The starting design is a 90-residue minibinder that lays its third and fourth helices against mannose-binding protein C from Cypriniformes.

Target sequence: MGARGPPGYPGIRGSPGPKGQAGFPGLPGLSGFRGNDSMSLKSEIQQLTTKIALMEKASGFTKFRKVGQKYYVYDRLEDSFDQGIQFCKEAGGTMVLPKDDAENQALLRLSVASGLSGKKVFIGLTDRQREGQFVDLDGQLSNFTKWDLDQPDDYEENDCGTLIVDSGNWDDVGCSDPRPVICEIET

Starting design: DEEEIEALLALLEEEGGGEMYGVINPAIDMGLPPSALLRILRRLLFFAPQRIRDAERLRRNLRFLRRVLERIQRNADEDNDEDEEDEDEQ

A model of the two together, with the target as the first chain:
Amino acid sequence: MGARGPPGYPGIRGSPGPKGQAGFPGLPGLSGFRGNDSMSLKSEIQQLTTKIALMEKASGFTKFRKVGQKYYVYDRLEDSFDQGIQFCKEAGGTMVLPKDDAENQALLRLSVASGLSGKKVFIGLTDRQREGQFVDLDGQLSNFTKWDLDQPDDYEENDCGTLIVDSGNWDDVGCSDPRPVICEIET
Amino acid sequence: DEEEIEALLALLEEEGGGEMYGVINPAIDMGLPPSALLRILRRLLFFAPQRIRDAERLRRNLRFLRRVLERIQRNADEDNDEDEEDEDEQ
Repeated sequence: MGARGPPGYPGIRGSPGPKGQAGFPGLPGLSGFRGNDSMSLKSEIQQLTTKIALMEKASGFTKFRKVGQKYYVYDRLEDSFDQGIQFCKEAGGTMVLPKDDAENQALLRLSVASGLSGKKVFIGLTDRQREGQFVDLDGQLSNFTKWDLDQPDDYEENDCGTLIVDSGNWDDVGCSDPRPVICEIET
Repeated sequence: DEEEIEALLALLEEEGGGEMYGVINPAIDMGLPPSALLRILRRLLFFAPQRIRDAERLRRNLRFLRRVLERIQRNADEDNDEDEEDEDEQ
């Protein structure tokens, strides 16, 4: 067994999976460096290139905020849930869905900074497939929820999730009502 | 625009002596928006191993570029925080 040292440190494991192969063409001139320099320089340049590309994409929007290894972005769009999903897909991301309290607070802060106080911002949750069961856009139940008191209620056709830009709590609303759309973008 | 950025890069690369600061610092001084600065950084980074043939010199330039990225991120975060404070003022 790979002997385990202090908690949180990697132990000895089987072979690691493939690394750093997807998406990057070879860099001109890199082969002219000696072996260890070439590998370490390639890794560093690839990391910086990924960070630049992500930040460049996010900076094209009216408001953006870094959240862990991704960005939340807002471009003054208010539209239906489905049009918001399409917009975020075309922007290279997905409709925002906070996965923990830190992400939920980051979404609230961006929303306030975007002048959206008192509004409800769509989040990527819906129960349109199965009444009463809110799932993400991949059809999966979320491990994190922040529903407001007595929410979600199943009043009429309130099938889409939102974040309330005062409390940061969630509410269900009609999917056709135009509301602010915020996207999350990662690598 | 992209044509303007390419023309700017051509001029700055001619004078910069191969170091990234010779392109990046004038671009910052011109007040280019973050999206344009990031595009410049991306181009400089892609060609860096071809243009900077010494490993230590290349590492110095990469550290400089990283600090510029961190500054761009901090400025964006500060702008967001200033907007929040303005909304809380009476």

Binder Leu38, Leu45, Leu62, Leu65 and Leu69 cover a hydrophobic stripe on a target helix, formed by Ile45, Leu48, Ile52 and Met55. At one end of the interface, binder Phe46 through Leu58 meet the target loop around Pro28 and Phe33. At the other, the binder's acidic tail reaches target Lys63, Arg65 and Arg109. All structures here are models, and each outcome reflects a prediction about the interface, with no affinity measured.

The first candidate, R39Y/A55I, is computed to be strongly unfavorable. In the parent sequence, binder Arg39 forms a salt bridge with target Glu56, and binder Ala55 rests against target Phe33 and Asp37. The candidate has no reliable pose. Tyrosine cannot supply the charge, and isoleucine may crowd a site that fits a methyl group, so either mutation could be responsible.

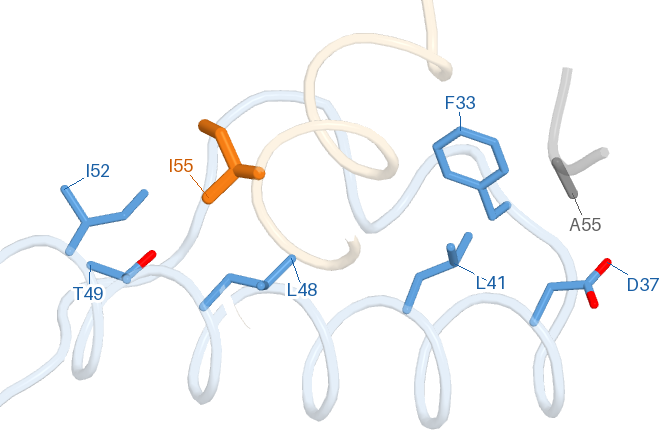
A55I near target Phe33, Asp37 and Leu41, with the old side chain in gray, the new one in orange and target residues in blue. In every panel, a dashed line is a polar contact in that particular model; the text counts only contacts that most of the models share.

G16R/Q73N is computed to be favorable. Binder position 16 lies in a loop and makes no lasting target contact as either residue. On the fourth helix, Asn73 is one methylene shorter than glutamine but still packs against target Lys66 and Tyr71 and hydrogen-bonds to the tyrosine. These unchanged contacts do not explain the gain. Both mutations enter the parent sequence.

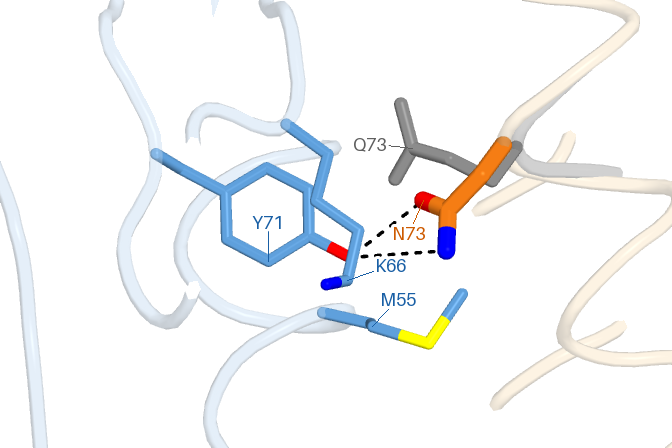
Q73N beside target Met55, Lys66 and Tyr71.

For A55N/E87N, the computed effect is strongly unfavorable. Binder Glu87 has no stable target contact to lose, whereas Ala55 sits against target Phe33 and Asp37. Again no dependable pose emerges. A hydrophobic and a polar replacement for Ala55 have now both accompanied this result, which suggests limited room there, although neither is tested alone.

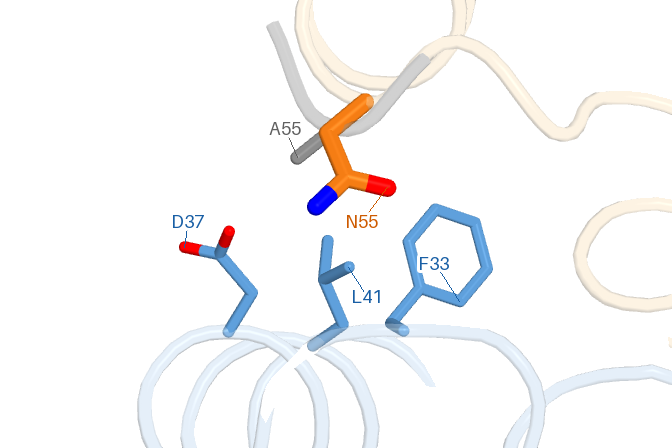
A55N near target Phe33, Asp37 and Leu41.

The candidate G17W/L41A is computed to be unfavorable. Binder position 17 stays clear of the target, and binder position 41 only grazes target Ile52 as either leucine or alanine. The pose shifts, however. Binder Glu84 gains contact with target Ala113, but binder Gln50 loses its backbone hydrogen bond to target Pro28, and binder Leu65 leaves target Leu48. The mutations may act indirectly, through the packing of the binder's own helices.

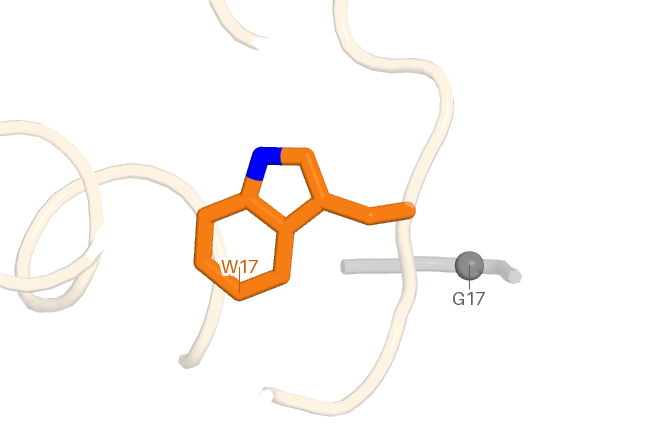
G17W, with no target residue close enough to be drawn.

L38I/N73Q, which restores the original glutamine, is also computed to be unfavorable. Binder Ile38 keeps target Met55 and Glu56 but loses Ile52, which binder Arg42 and Leu45 pick up. Binder Gln73 retains the hydrogen bond to target Tyr71 while losing its packing against that residue, and two contacts with the target loop at Leu27 and Pro28 disappear. The result fits a preference for asparagine at position 73, but branching close to the backbone at position 38 could matter too.

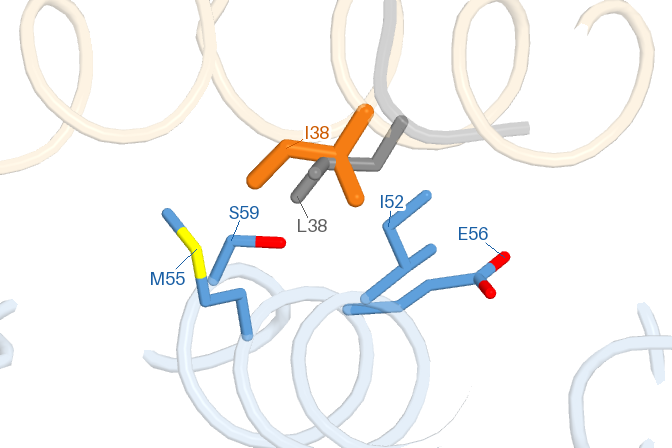
L38I beside target Ile52, Met55, Glu56 and Ser59.

The pair Q50R/R66Q is computed to be favorable. Binder Arg66 lay close to target Lys51, another positive charge, and the neutral Gln66 removes that pairing while still packing against target Leu48. Binder Arg50 only brushes target Pro28, giving up the packing and backbone hydrogen bond of Gln50, and binder Leu38 slips off target Ile52. Relief of repulsion plausibly outweighs these losses, though the two mutations are not separated. Both are carried forward.

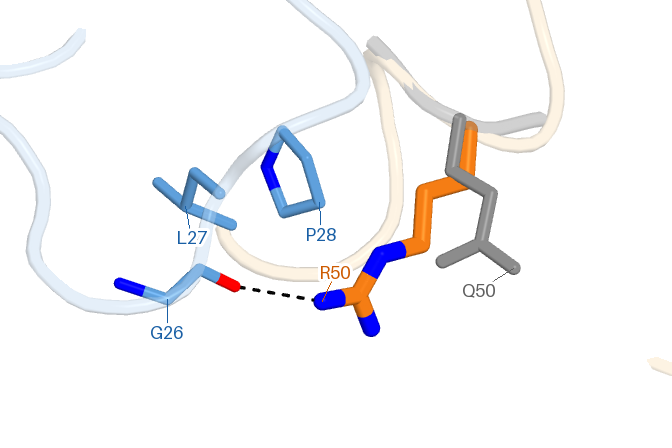
Q50R beside target Gly26, Leu27 and Pro28.

With L62I/L69E, the computed outcome is strongly unfavorable. Both binder leucines lie along the hydrophobic stripe, Leu62 against target Glu44, Ile45 and Leu48, and Leu69 against target Lys51, Ile52 and Met55. The candidate cannot be placed with confidence. Glutamate might pair with the lysine, but it would also put a charge against nonpolar side chains, while isoleucine changes the shape of a second packing residue.

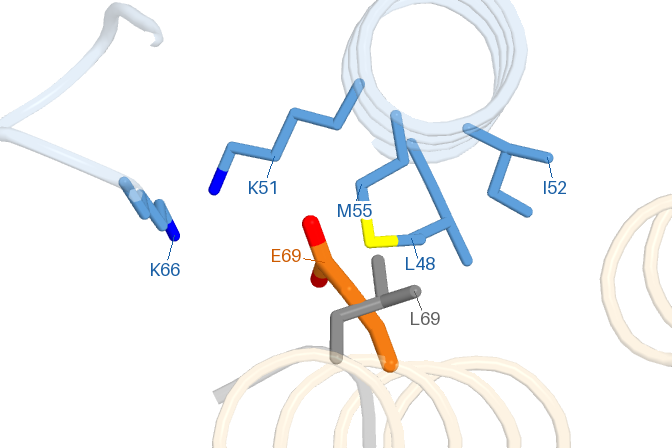
L69E near target Leu48, Lys51, Ile52 and Met55.

A7R/E84A is computed to be favorable. Position 7, on the binder's first helix, stays out of the interface. Binder Glu84 has no persistent contact in the current parent sequence, whereas Ala84 packs against target Val112 and Ala113, a nonpolar patch that probably suits a methyl group better than a carboxylate. Elsewhere, binder Arg59 adds a salt bridge to target Glu44, and binder Leu38 and Asn73 gain target Ile52 and Met55, respectively. Binder Leu62 loses target Leu48, and binder Leu69 loses target Met55. This candidate becomes the parent sequence.

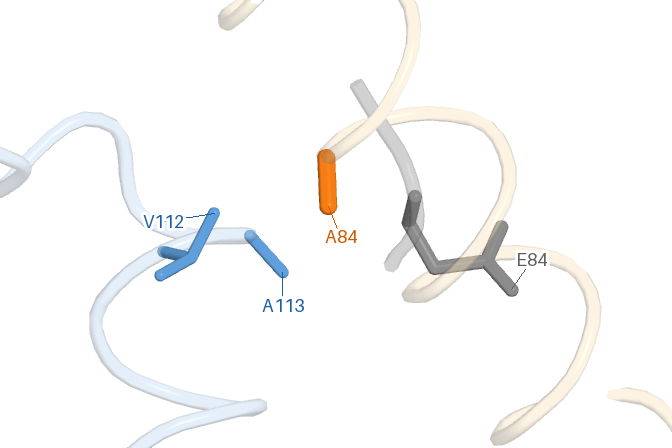
E84A beside target Val112 and Ala113.

Next, E14Q/R51E is computed to be unfavorable. Neither binder position holds a target contact before or after mutation, and binder Leu62 and Leu69 even recover their lost packing. The contacts offer no explanation for the decline.

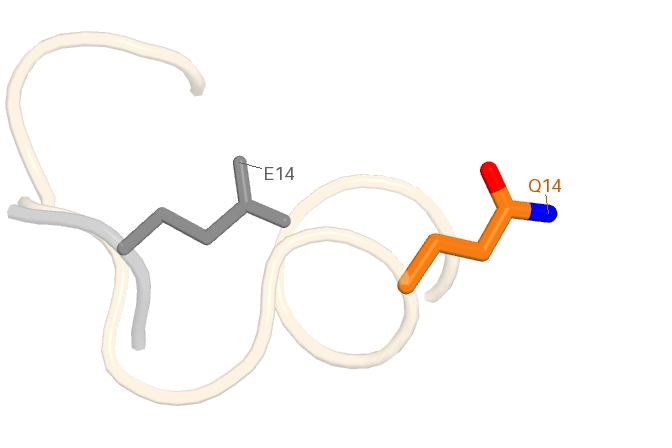
E14Q, with no target residue within drawing range.

R43A/L58I is computed to be strongly unfavorable. Binder Arg43 has no regular partner, and Ala43 merely skims target Phe24. Binder Ile58 meets the same target residues as leucine, Phe33 and Leu41, but the pose moves. Binder Leu62 and Leu69 gain packing as binder Asn73 loses target Met55. Isoleucine's branched shape may fit the site or the helix less well, although the contacts do not account for so large an effect.

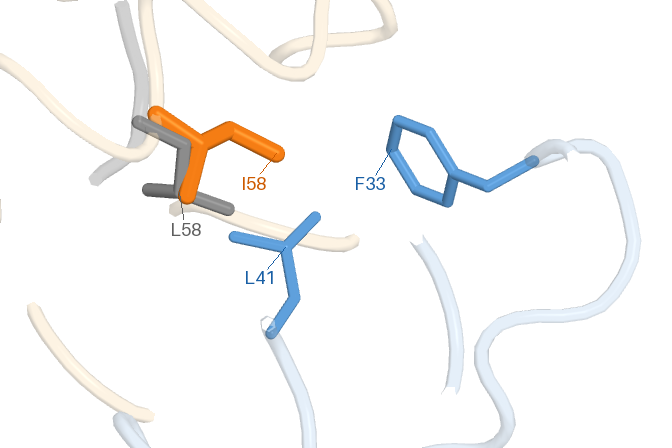
L58I beside target Phe33 and Leu41.

The computed effect of R53L/L58F is unfavorable. From a binder loop, Arg53 hydrogen-bonds to the backbone of target Gly29 and Ser31 and packs against Phe33. Leucine has no side-chain donors and makes only glancing contact with target Gly32 and Phe33. The larger binder Phe58 adds target Ile45 to its partners, but in the shifted pose binder Leu62 loses that residue and binder Arg59 loses its salt bridge to target Glu44. Extra hydrophobic bulk apparently does not make up for the polar contacts.

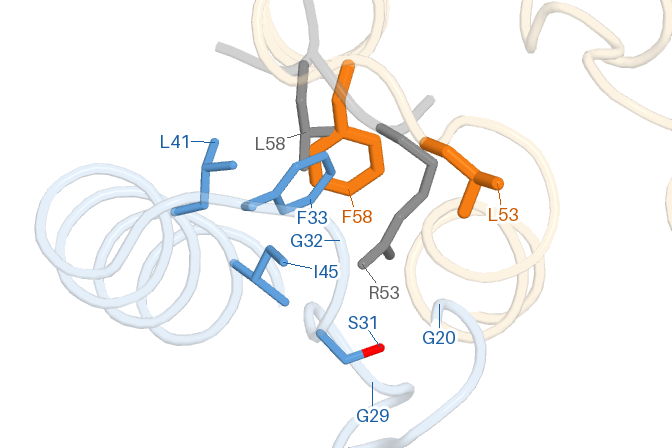
R53L/L58F among target Gly29, Ser31, Gly32, Phe33, Leu41 and Ile45.

F46E/P49V is computed to be roughly neutral. Binder position 46 gives up its packing against target Pro28, and binder position 49 trades target Gly29 for Ile45. Binder Leu45 and Leu38 lose target Ile45 and Ile52, respectively. This edge of the interface seems tolerant of rearrangement, and the parent sequence is retained.

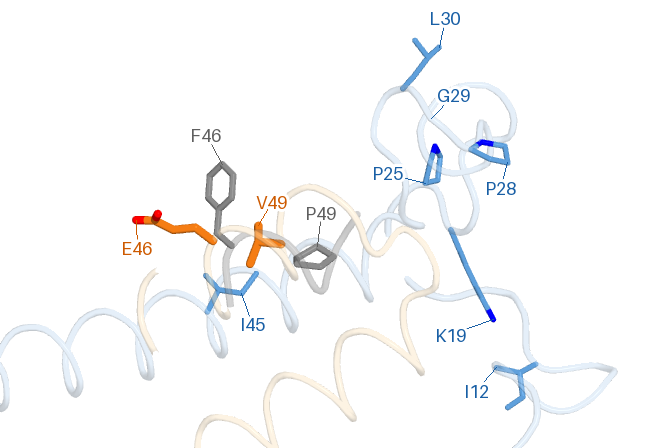
F46E/P49V near target Pro28, Gly29, Leu30 and Ile45.

Although chemically conservative, R59K/L69V is computed to be unfavorable. Binder Arg59 forms salt bridges with target Asp37 and Glu44 and a hydrogen bond with Ser40. Lysine keeps only the Asp37 bridge and packs against target Leu41, probably because one amino group cannot span as many partners as a guanidinium group. The smaller binder Val69 keeps target Ile52 and exchanges Lys51 for Met55, and may share in the decline.

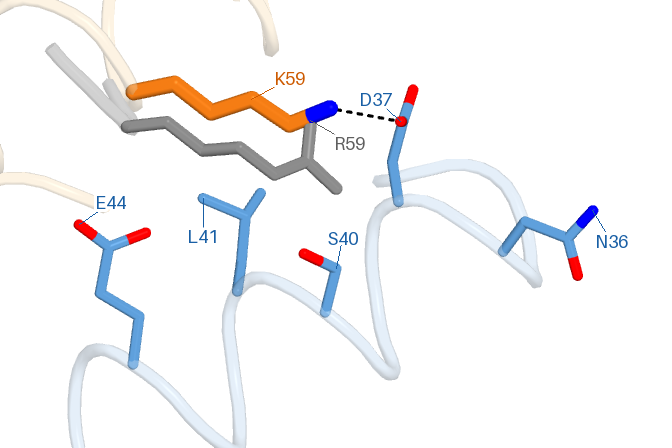
R59K beside target Asp37, Ser40, Leu41 and Glu44.

For R43F/F46Q, the computed outcome is essentially unchanged. Binder Phe43 lightly touches target Pro16, while binder Gln46 leaves target Pro28 and brushes Gln21. The pose shifts, adding packing at binder Pro49 and Leu62 but removing several contacts, including the salt bridge from binder Asp81 to target Arg109. Once more the aromatic ring at position 46 appears dispensable. Neither mutation is kept.

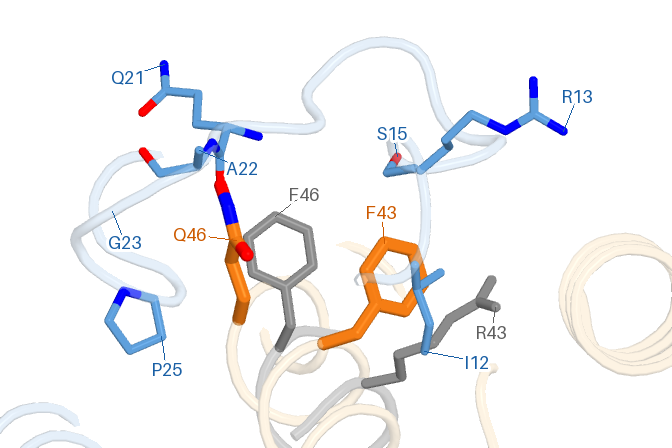
R43F/F46Q near target Ile12, Ser15, Gln21 and Pro25.

R59P/R63N is computed to be strongly unfavorable. Binder Pro59 packs against target Leu41 but forms none of arginine's bonds to target Asp37, Ser40 and Glu44, and binder Asn63 loses the faint contact that Arg63 made with target Glu44. The pose shifts, and binder Ala55 leaves target Asp37. Two positive charges thus vanish beside an acidic patch, and proline, lacking a backbone NH, may also distort the fourth helix.

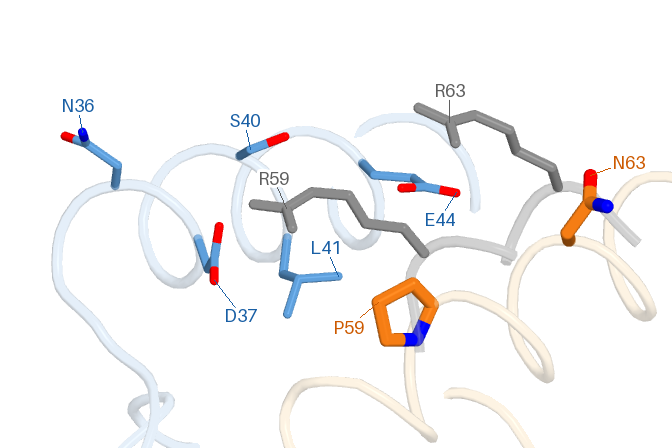
R59P/R63N near target Asp37, Ser40, Leu41 and Glu44.

The best design overall carries A7R/G16R/Q50R/R66Q/Q73N/E84A. It is computed to be far more favorable than the start, and its interface is predicted with confidence.

Final design: DEEEIERLLALLEEERGGEMYGVINPAIDMGLPPSALLRILRRLLFFAPRRIRDAERLRRNLRFLQRVLERINRNADEDNDEDAEDEDEQ

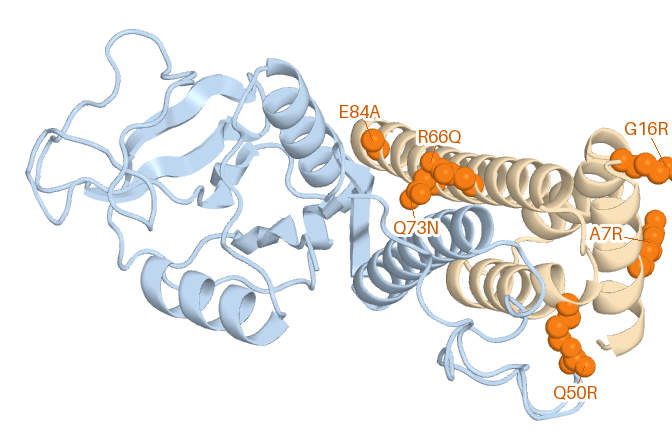
The final complex, with the target in pale blue, the binder in pale orange and the side chains that differ from the start as orange spheres.

Against this target, the predictions favor a hydrophobic center with well-matched polar groups around it. Leucines at binder positions 38, 45, 62 and 69 cover the stripe from target Ile45 to Met55, while binder Leu58 and the small Ala55 fit against target Phe33. Arginine suits binder position 59, where it spans target Asp37, Ser40 and Glu44, and position 53, where it bonds to the target loop's backbone. Farther along, the favored design places a neutral Gln66 near target Lys51, Asn73 at target Tyr71 and Ala84 on target Val112 and Ala113. It also keeps salt bridges from binder Arg42 to target Glu56, and from binder Asp81 and Asp83 to target Arg65, Arg109 and Lys63. Binder positions 46 and 49 appear permissive.

Since every mutation is made in a pair, these individual preferences remain inferences. The predictions argue against enlarging binder Ala55, reshaping the interface leucines, placing charge on the hydrophobic stripe or a positive group beside target Lys51, and replacing binder Arg53 or Arg59 with side chains that make fewer polar contacts.